The target is a phosphohydrolase from Rhizobiaceae.

Target sequence, possibly one domain of the protein: MTIALPRLCADSVLTVWNGGSVIDMAQPDAAVVCFHEIANTLSKISRFNGRNDGPALSVAQHCTMGAQAIINERHGTLPARLFLLHDAHEWILGDLITPAAQLFAKRAGSPQLLDAIAQCKAGWDEAIYQAANLPVPALWTNQQRKLVKDMDGRMLVAEAVALFGPGAAGKFPRWNRPKTTGEIKPWKAERAEKEFKKLAYRLIGEDLILEQASLSALARQLR

Starting nanobody, numbered sequentially along the chain: QVQLVESGGGLVQAGGSLRLSCAASGSISSFRAMGWYRQAPGKQRELVAAILRRRGILYADSVKGRFTISRDNAKNTVYLQMNSLKPGDTAVYYCNLIYVNEDGGINYWGQGTQVTVSS

Co-folded model of the target and the binder:
């Protein structure tokens, strides 16, 4: 059953989706969350704004390898589930790098813009974590928050080293290498999508994921 | 490929009842979602009722208490029992079955059946 979530703003903010359907970005809704689409979309969003010279490292690969690293480090499946989906809101909001958001806020003379961005991400995170039958971020323990944030930072450094060379680590605090499965080498989008889905099936559950795919298909055919 | 054939539409007076049927050419037990949509002239298509494997049955608010969705796996048929019909229920009604696996989903649609409710 979908749970009504607060609107992010009064006016609709419509976005076009595959097949010509439309989603209102202003209305977070667990019913429209499809983990197949999250996997597909995140496999095509580049880490570091695509700035490396070689193939792009996808957000899907980042989420997949980091979640597996949490498992490999023996922190349990719940933190791995939380990490797997921490960037899933980019499936609908896209990736807006922090420096760009800061520039927009300064140009507009509105520091409230940064808080508004965070609120929009939080609204869609609530929809995504509810759809996954997981604690929404507001209900995470401090340990869960720290573990997800820490792995995200460690993956960032490992990815930067893999993509830009060992010198990239010098800009960051001393870090512990995450215990990833395999080297961080960019996967093609198709592989990143498959690996994300495979891990999501294992961590979140096939029945739930297929149910959400069906529910989201139903919800969108009204538009 | 699954083919869907709707039947049971027609003209009925307000307060009356109709039962729509959606006969599938193959087993419906593998589908994760089964539903009925309607589209009135000049309006967008809207979900009326659906059966989901895990979540159960969903109804549009406008039809709750008046419409009942059901299925018969032995007959590979999905039904929509429509009671206490109102002129606002006038529309073409479409059956939709959704198959989903790890590779994605497939929507199957019927041709539609007209329901007209006279005042």
């Amino acid at each position: 059953m979908t749970i009504a979530l607060p609107r992010l703003c009064a006016d609709s903010v419509l976005t076009v989706w595959n097949g010509g359907s439309v989603i209102d970005m202003a209305q977070p809704d667990a019913a429209v969350v499809c983990f197949h689409e999250i996997a597909n979309t995140l496999s095509k969003i580049s880490r570091f704004n695509g700035r490396n010279d070689g193939p792009a490292l996808s957000v899907a690969q980042h989420c997949t390898m980091g979640a597996q690293a949490i498992i490999n480090e023996r922190h349990g499946t719940l933190p791995a589930r939380l990490f797997l989906l921490h960037d899933a809101h980019e499936w609908i909001l896209g990736d807006l790098i922090t420096p760009a958001a800061q520039l927009f806020a300064k140009r507009a003379g509105s520091p409230q813009l940064l808080d508004a961005i965070a609120q929009c991400k939080a609204g869609w995170d609530e929809a995504i974590y509810q759809a996954a039958n997981l604690p929404v971020p507001a209900l995470w323990t401090n340990q869960q928050r720290k573990l997800v944030k820490d792995m995200d930072g460690r993956m960032l450094v490992a990815e930067a080293v893999a993509l830009f060379g060992p010198g990239a680590a010098g800009k960051f605090p001393r870090w512990n290498r995450p215990k990833t499965t395999g080297e961080i080498k960019p996967w093609k989008a198709e592989r990143a999508e498959k690996e994300f889905k495979k891990l999501a099936y294992r961590l979140i559950g096939e029945d739930l994921i297929l149910e959400q795919a069906s529910l989201s298909a139903l919800a969108r055919q009204l538009r | 490929q699954v083919q869907l054939v709707e039947s049971g539409g027609g003209l009925v007076q307000a307060g009356g009842s109709l039962r729509l049927s959606c006969a599938a050419s193959g087993s419906i037990s593998s589908f994760r979602a089964m539903g009925w949509y309607r589209q009135a002239p000049g309006k967008q298509r809207e979900l009326v009722a659906a059966i989901l494997r895990r979540r159960g049955i969903l109804y549009a608010d406008s039809v709750k208490g008046r419409f009942t969705i059901s299925r018969d796996n032995a007959k590979n048929t999905v039904y929509l029992q429509m009671n206490s019909l109102k002129p606002g229920d006038t529309a073409v009604y479409y059956c939709n079955l959704i198959y989903v696996n790890e590779d994605g989903g497939i929507n199957y649609w019927g041709q539609g059946t007209q329901v007209t409710v006279s005042s």

Structures and outcomes here are computed, with each sequence change judged from a predicted interface rather than by experiment.

The first design is R54F+G104T. In the binder's CDR2, Arg54 forms a salt bridge with the target's Asp207, and both packs against its Glu211 and makes a backbone hydrogen bond to it. Gly104, in CDR3, grazes target His36. Predicted affinity is far lower than for the starting sequence, our reference, and no reliable pose emerges. Losing a positive charge beside acidic residues is a plausible cause, but either swap could contribute.

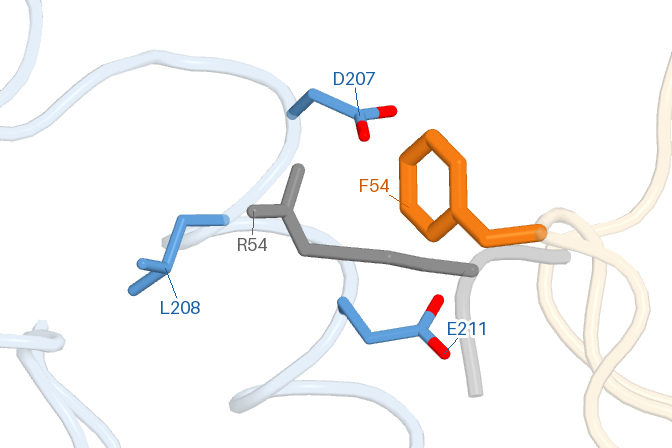
R54F laid onto the reference pose near target Asp207, Leu208 and Glu211, with the old side chain gray, the new one orange and the target blue. These views use one predicted model apiece and draw its polar contacts as dashes; only those that persist from model to model count as bonds in the text.

R54S alone puts a small polar residue in place of that same salt-bridging arginine. The modelled interaction gets much weaker, and the binder cannot be placed with confidence. Serine is uncharged and short, so the pairing with target Asp207 probably matters greatly.

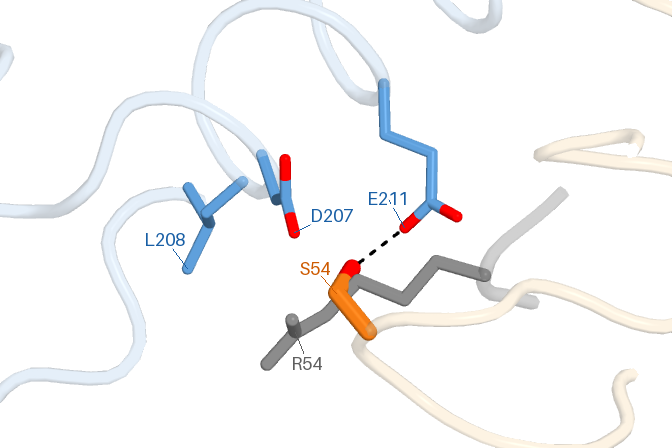
R54S beside target Asp207, Leu208 and Glu211.

I98L changes a CDR3 isoleucine that rests on target Ala217 and Leu218. This design outperforms the reference in silico and replaces it. Leu98 lies against target Ser214 instead, and contacts shift elsewhere: binder Arg53 gains a salt bridge to target Asp207, Arg32 moves its packing from Asp207 to Glu211, and Leu47 meets Gln221, while Ala33 and Tyr37 lose packing on Leu218. Moving the side chain's branch point may let the binder settle better on the helix.

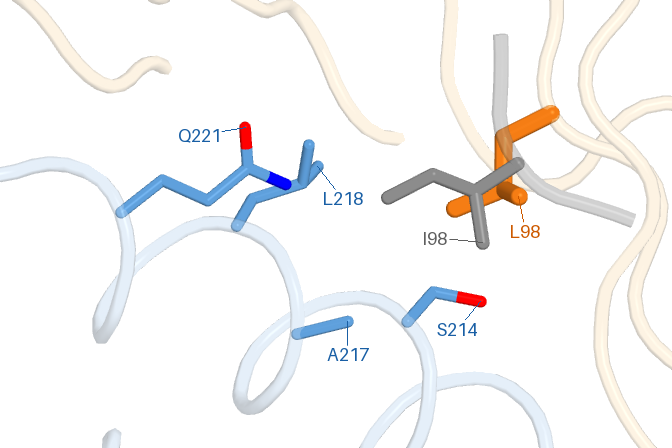
I98L with target Ser214, Ala217, Leu218 and Gln221.

Next comes L52Y+V100D. The binder's Leu52, in CDR2, covers target Ser214, Leu215 and Leu218, and Val100, in CDR3, also touches Ser214. The calculation strongly disfavors the pair and gives no dependable pose. Tyrosine may be too bulky here, and aspartate brings charge to a site held by a nonpolar residue, but their effects cannot be separated.

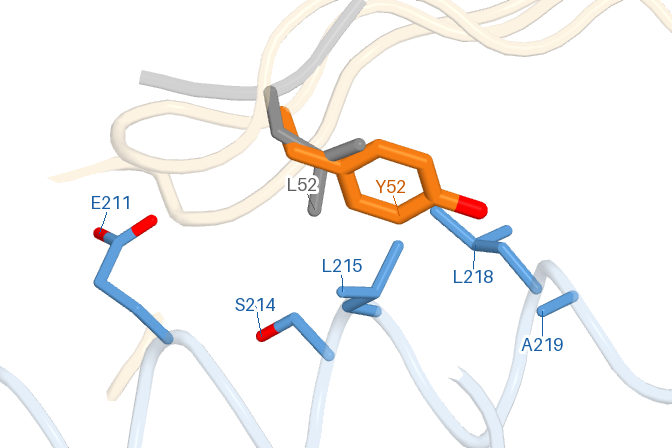
L52Y laid onto the reference pose near target Glu211, Ser214, Leu215, Leu218 and Ala219.

R32H+L52M alters that leucine along with Arg32 of CDR1, which forms salt bridges with target Asp207 and Glu211 and leans on Leu210 and Glu211. By the model, this design is much less likely to bind. His32 keeps only the Leu210 contact, Met52 trades Leu218 for Glu211, and binder Arg53 loses its salt bridges to Asp207 and Glu211. Histidine is mostly neutral, so weaker charge pairing is probably part of the cost.

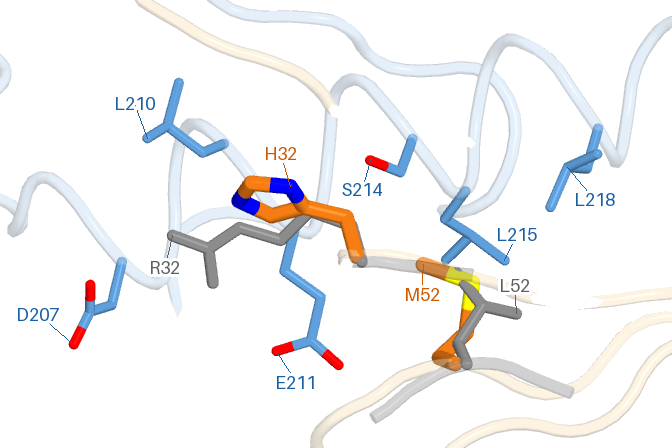
R32H+L52M with target Asp207, Leu210, Glu211, Ser214, Leu215 and Leu218.

In A33K+E102M, the CDR1 alanine only brushes target Leu218, while Glu102 of CDR3 lies on target Tyr201 and makes a backbone hydrogen bond to Lys197. Predicted affinity is far lower, and the pose becomes uncertain. A long, charged lysine could be hard to fit beside Leu218, though the methionine is not tested separately.

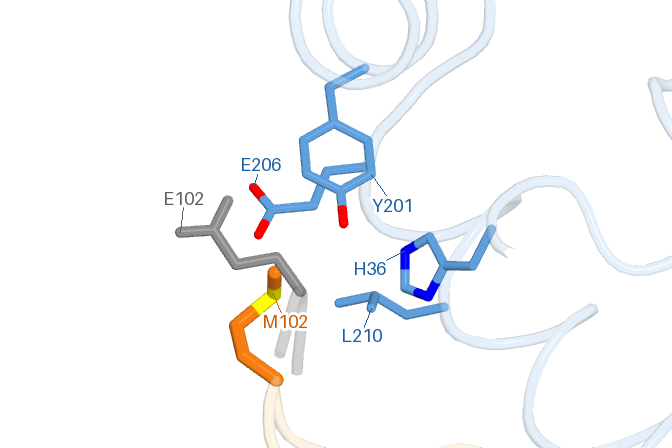
E102M near target His36, Tyr201, Glu206 and Leu210.

R32I+L52A returns to the arginine that pairs with target Asp207 and Glu211 and the leucine that spans Ser214, Leu215 and Leu218. It underperforms heavily in silico, with no convincing placement. Isoleucine cannot form salt bridges and alanine covers little surface, so two neighboring footholds may be lost together.

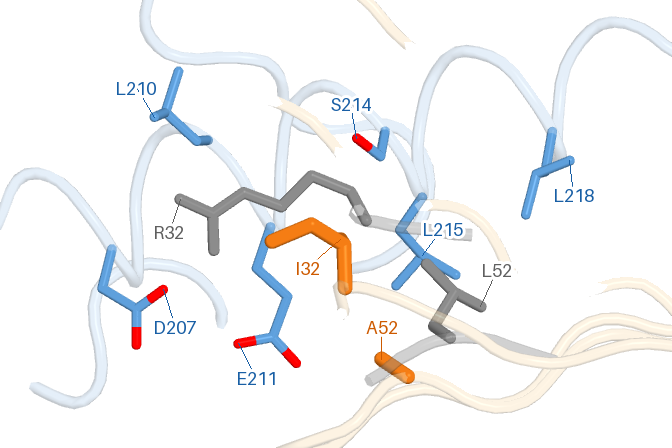
R32I+L52A with target Asp207, Leu210, Glu211, Ser214, Leu215 and Leu218.

L52F+R54H puts rings at two CDR2 positions, replacing the leucine on target Leu215 and Leu218 and the arginine paired with Asp207. The modelled interaction gets far weaker and the pose is unresolved. Given R54S, removing the arginine could be explanation enough, so we learn little about phenylalanine at 52.

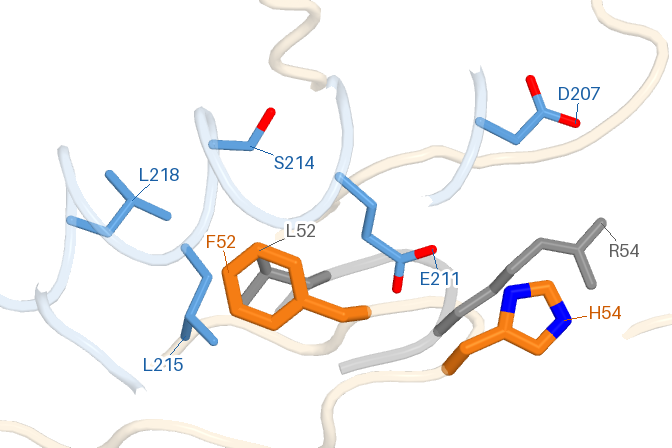
L52F+R54H with target Asp207, Glu211, Ser214, Leu215 and Leu218.

R54G+R55N removes adjacent CDR2 arginines: Arg54, with its bridge to target Asp207, and Arg55, which lies along target Glu211 and Leu215. This design is strongly disfavored by the calculation, which finds no trustworthy pose. The result fits the earlier losses at 54 and leaves the role of 55 open.

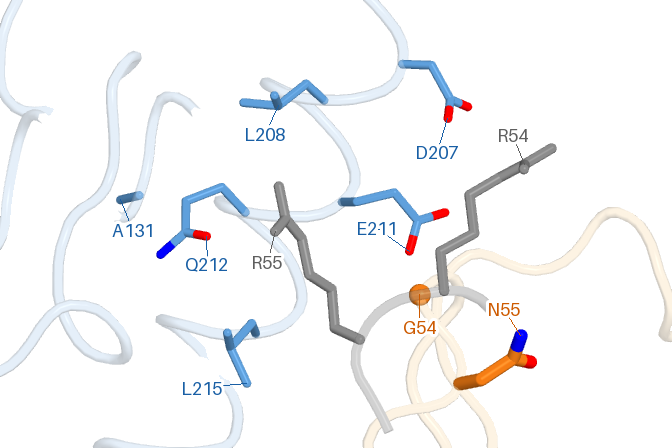
R54G+R55N laid onto the reference pose near target Ala131, Asp207, Leu208, Glu211, Gln212 and Leu215.

R32H now appears alone, replacing the CDR1 arginine that bridges to target Asp207 and Glu211. Predicted affinity is lower. His32 still packs against Leu210 and Glu211 but forms no salt bridge, suggesting that the charge counts beyond the packing. The drop is smaller than with R32H+L52M, so the methionine probably added its own penalty there.

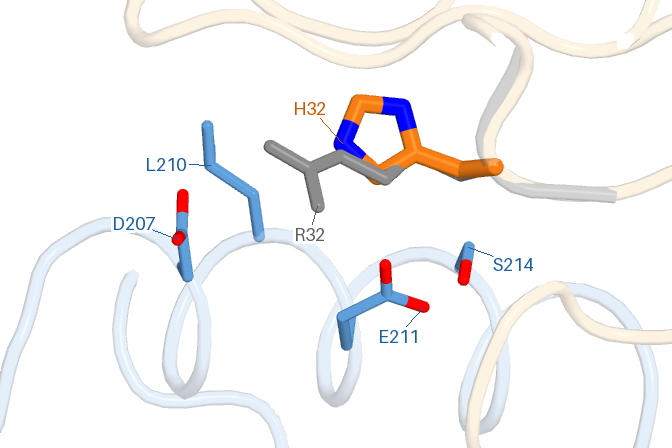
R32H with target Asp207, Leu210, Glu211 and Ser214.

R54Y+Y59L combines another swap of the Asp207-paired arginine with one at Tyr59, a CDR2 residue that skims target Leu222. The binder is much less likely to bind, by the model. Tyr54 packs on target Glu211 and makes a backbone hydrogen bond to it, and Leu59 remains marginal. The Asp207 bridge is gone, however, and binder Arg32 loses its hold on Glu211. An aromatic ring apparently cannot stand in for the charge, though Y59L may share the cost.

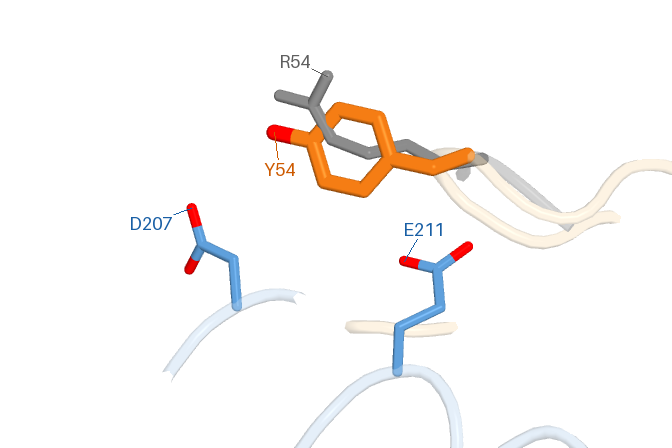
R54Y beside target Asp207 and Glu211.

R53L changes the neighboring CDR2 arginine, which forms salt bridges with target Asp207 and Glu211. The design underperforms the reference in silico. Leu53 scarcely reaches Glu211, and binder Arg32 also lets go of it; a new hydrogen bond from binder Arg55 to the backbone of target Ala131 does not appear to compensate. This acidic patch seems to suit a cluster of positive side chains.

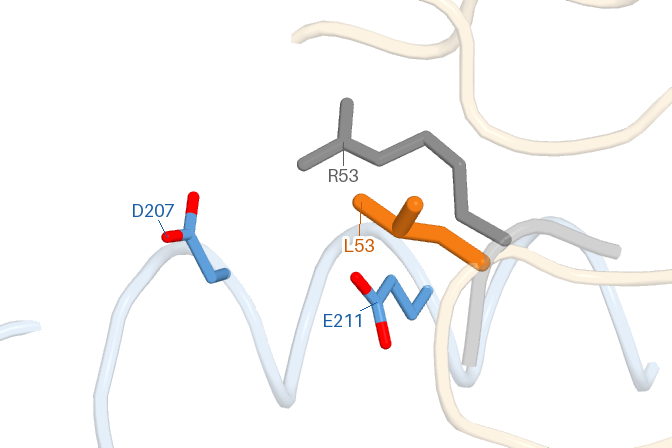
R53L beside target Asp207 and Glu211.

E102F+G105R alters CDR3, where Glu102 contacts target Tyr201 and Lys197, and Gly105 has no steady partner. The modelled interaction gets stronger, and this becomes the reference. Phe102 keeps the backbone hydrogen bond to Lys197 and packs against target Lys194, Lys197, Lys198 and Tyr201, while Arg105 just grazes Ala213 and Ala217. A ring lying among the lysines' hydrocarbon stems and the tyrosine is an appealing explanation, but neither swap is isolated. The earlier E102M came with A33K, so it is no clean comparison.

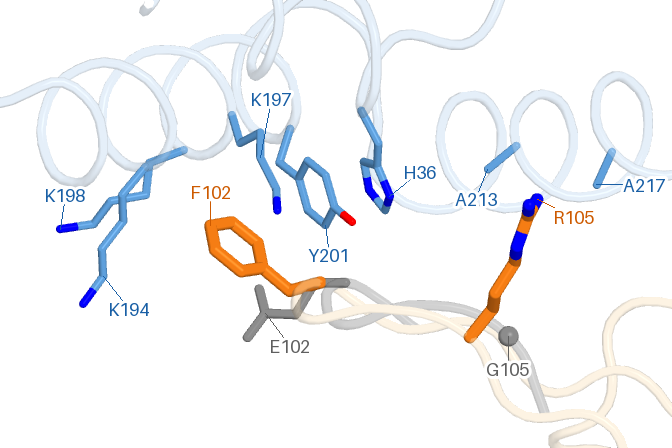
E102F+G105R with target His36, Lys194, Lys197, Lys198, Tyr201, Ala213 and Ala217.

N101T changes a CDR3 asparagine that lightly touches target His36, Tyr201 and Leu210. The calculation disfavors it. Thr101 makes the same faint contacts, while binder Val100 gains packing on target Ser214 and Arg54 loses packing on Asp207. These shifts do not clearly explain the result; branched threonine may suit the loop's shape less well.

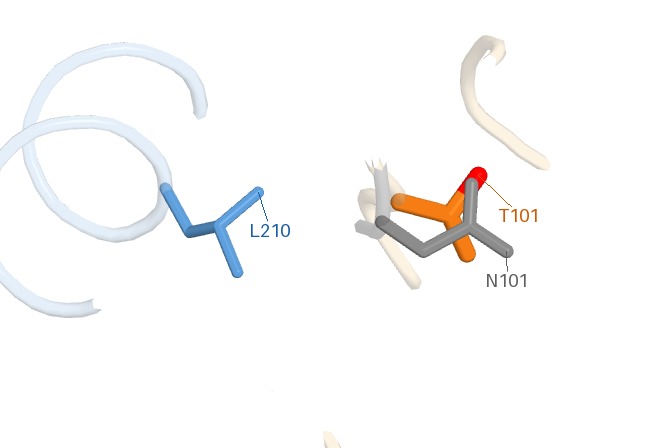
N101T near target Leu210.

S30K+R55G pairs a swap at Ser30, a CDR1 residue without steady target contact, with one at Arg55, which now packs on target Glu211 and makes a backbone hydrogen bond to it. Predicted affinity is higher, and both swaps join the reference. Lys30 finds no lasting partner, Gly55 hardly touches Glu211, and binder Leu52 and Arg54 shed some packing, so the contacts do not explain the gain. Glycine may ease the CDR2 turn, or lysine may add distant attraction to the acidic patch.

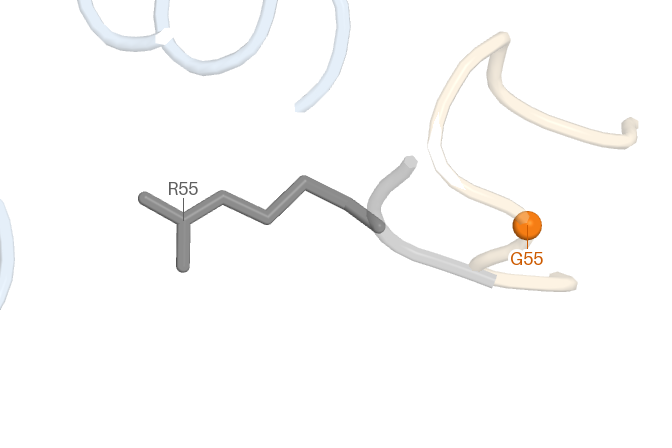
R55G, with the previous binder laid onto the new pose and no target residue close enough to draw.

G55N restores a side chain where the glycine only skirts target Glu211. Predicted affinity is about the same, and the reference keeps Gly55. Asn55 is equally peripheral. Both residues fit turns well, which may explain the tolerance, and the result points to R54G as the likelier source of the loss in R54G+R55N.

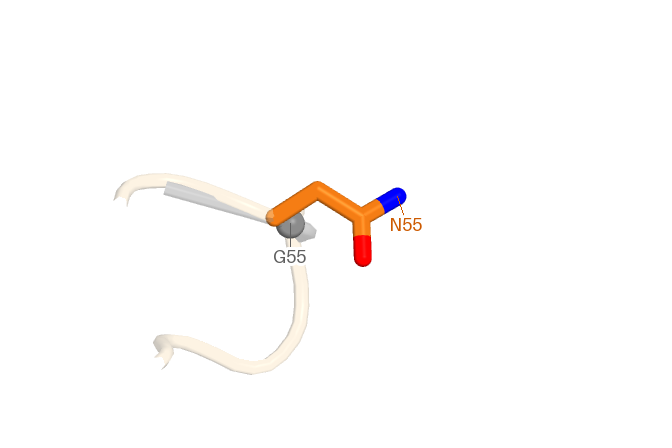
G55N, with no target residue close enough to draw.

L52M+L58I changes two CDR2 leucines: Leu52 lies on target Ser214 and Leu215, and Leu58 on Leu215, Leu218 and Leu222. By the model, this design is less likely to bind. Ile58 keeps the same partners, Met52 leaves Ser214 and adds Glu211 and Leu218, and binder Arg32 loses packing on Asp207. Methionine may fit less well than leucine, as its earlier appearance suggested, but I58's different branching could also matter.

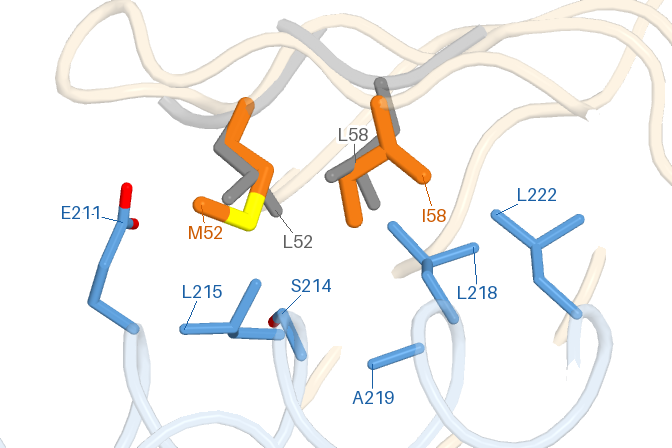
L52M+L58I with target Glu211, Ser214, Leu215, Leu218, Ala219 and Leu222.

The best design overall is S30K+R55G+I98L+E102F+G105R, which far outperforms the start in silico and has a confidently predicted interface.

Final sequence: QVQLVESGGGLVQAGGSLRLSCAASGSISKFRAMGWYRQAPGKQRELVAAILRRGGILYADSVKGRFTISRDNAKNTVYLQMNSLKPGDTAVYYCNLLYVNFDGRINYWGQGTQVTVSS

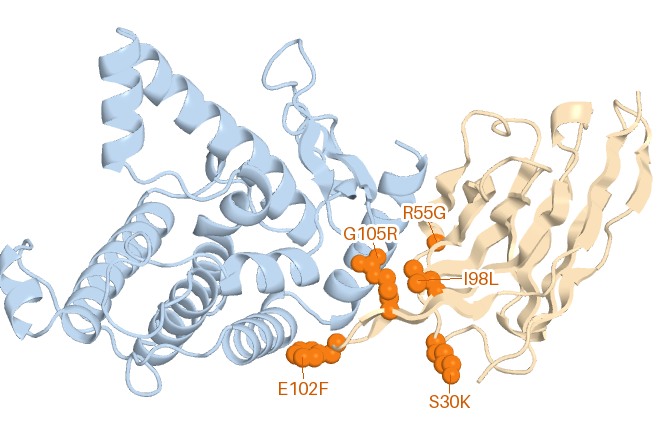
The final complex, with the target pale blue, the binder pale orange and the changed side chains as orange spheres.

The predictions favor a binder that matches three patches of this target's helical surface. At acidic Asp207 and Glu211, they favor arginines at binder positions 32, 53 and 54. Position 54 looks the most sensitive, since every design that replaces it falls far behind, whereas 55 accepts glycine or asparagine.

Along the largely nonpolar stretch from target Leu210 to Leu222, the favored design uses modest aliphatic side chains: Val100 on Leu210, Leu98 and Leu52 on Ser214, and Leu47, Ala50, Leu52 and Leu58 across Leu215, Leu218 and Leu222. Framework Tyr37 adds a hydrogen bond to target Gln221. At the third patch, target Lys194, Lys197, Lys198 and Tyr201, the predictions favor aromatic Phe102, tested together with Arg105 and with Asn101 best retained. Lys30 is carried along with Gly55, its separate value unknown.

The calculations argue chiefly against neutralizing the arginines at 32, 53 and 54. They also disfavor every design that replaces Leu52 or puts a charge at 33 or 100, though those swaps always come paired with another and call for a more cautious reading.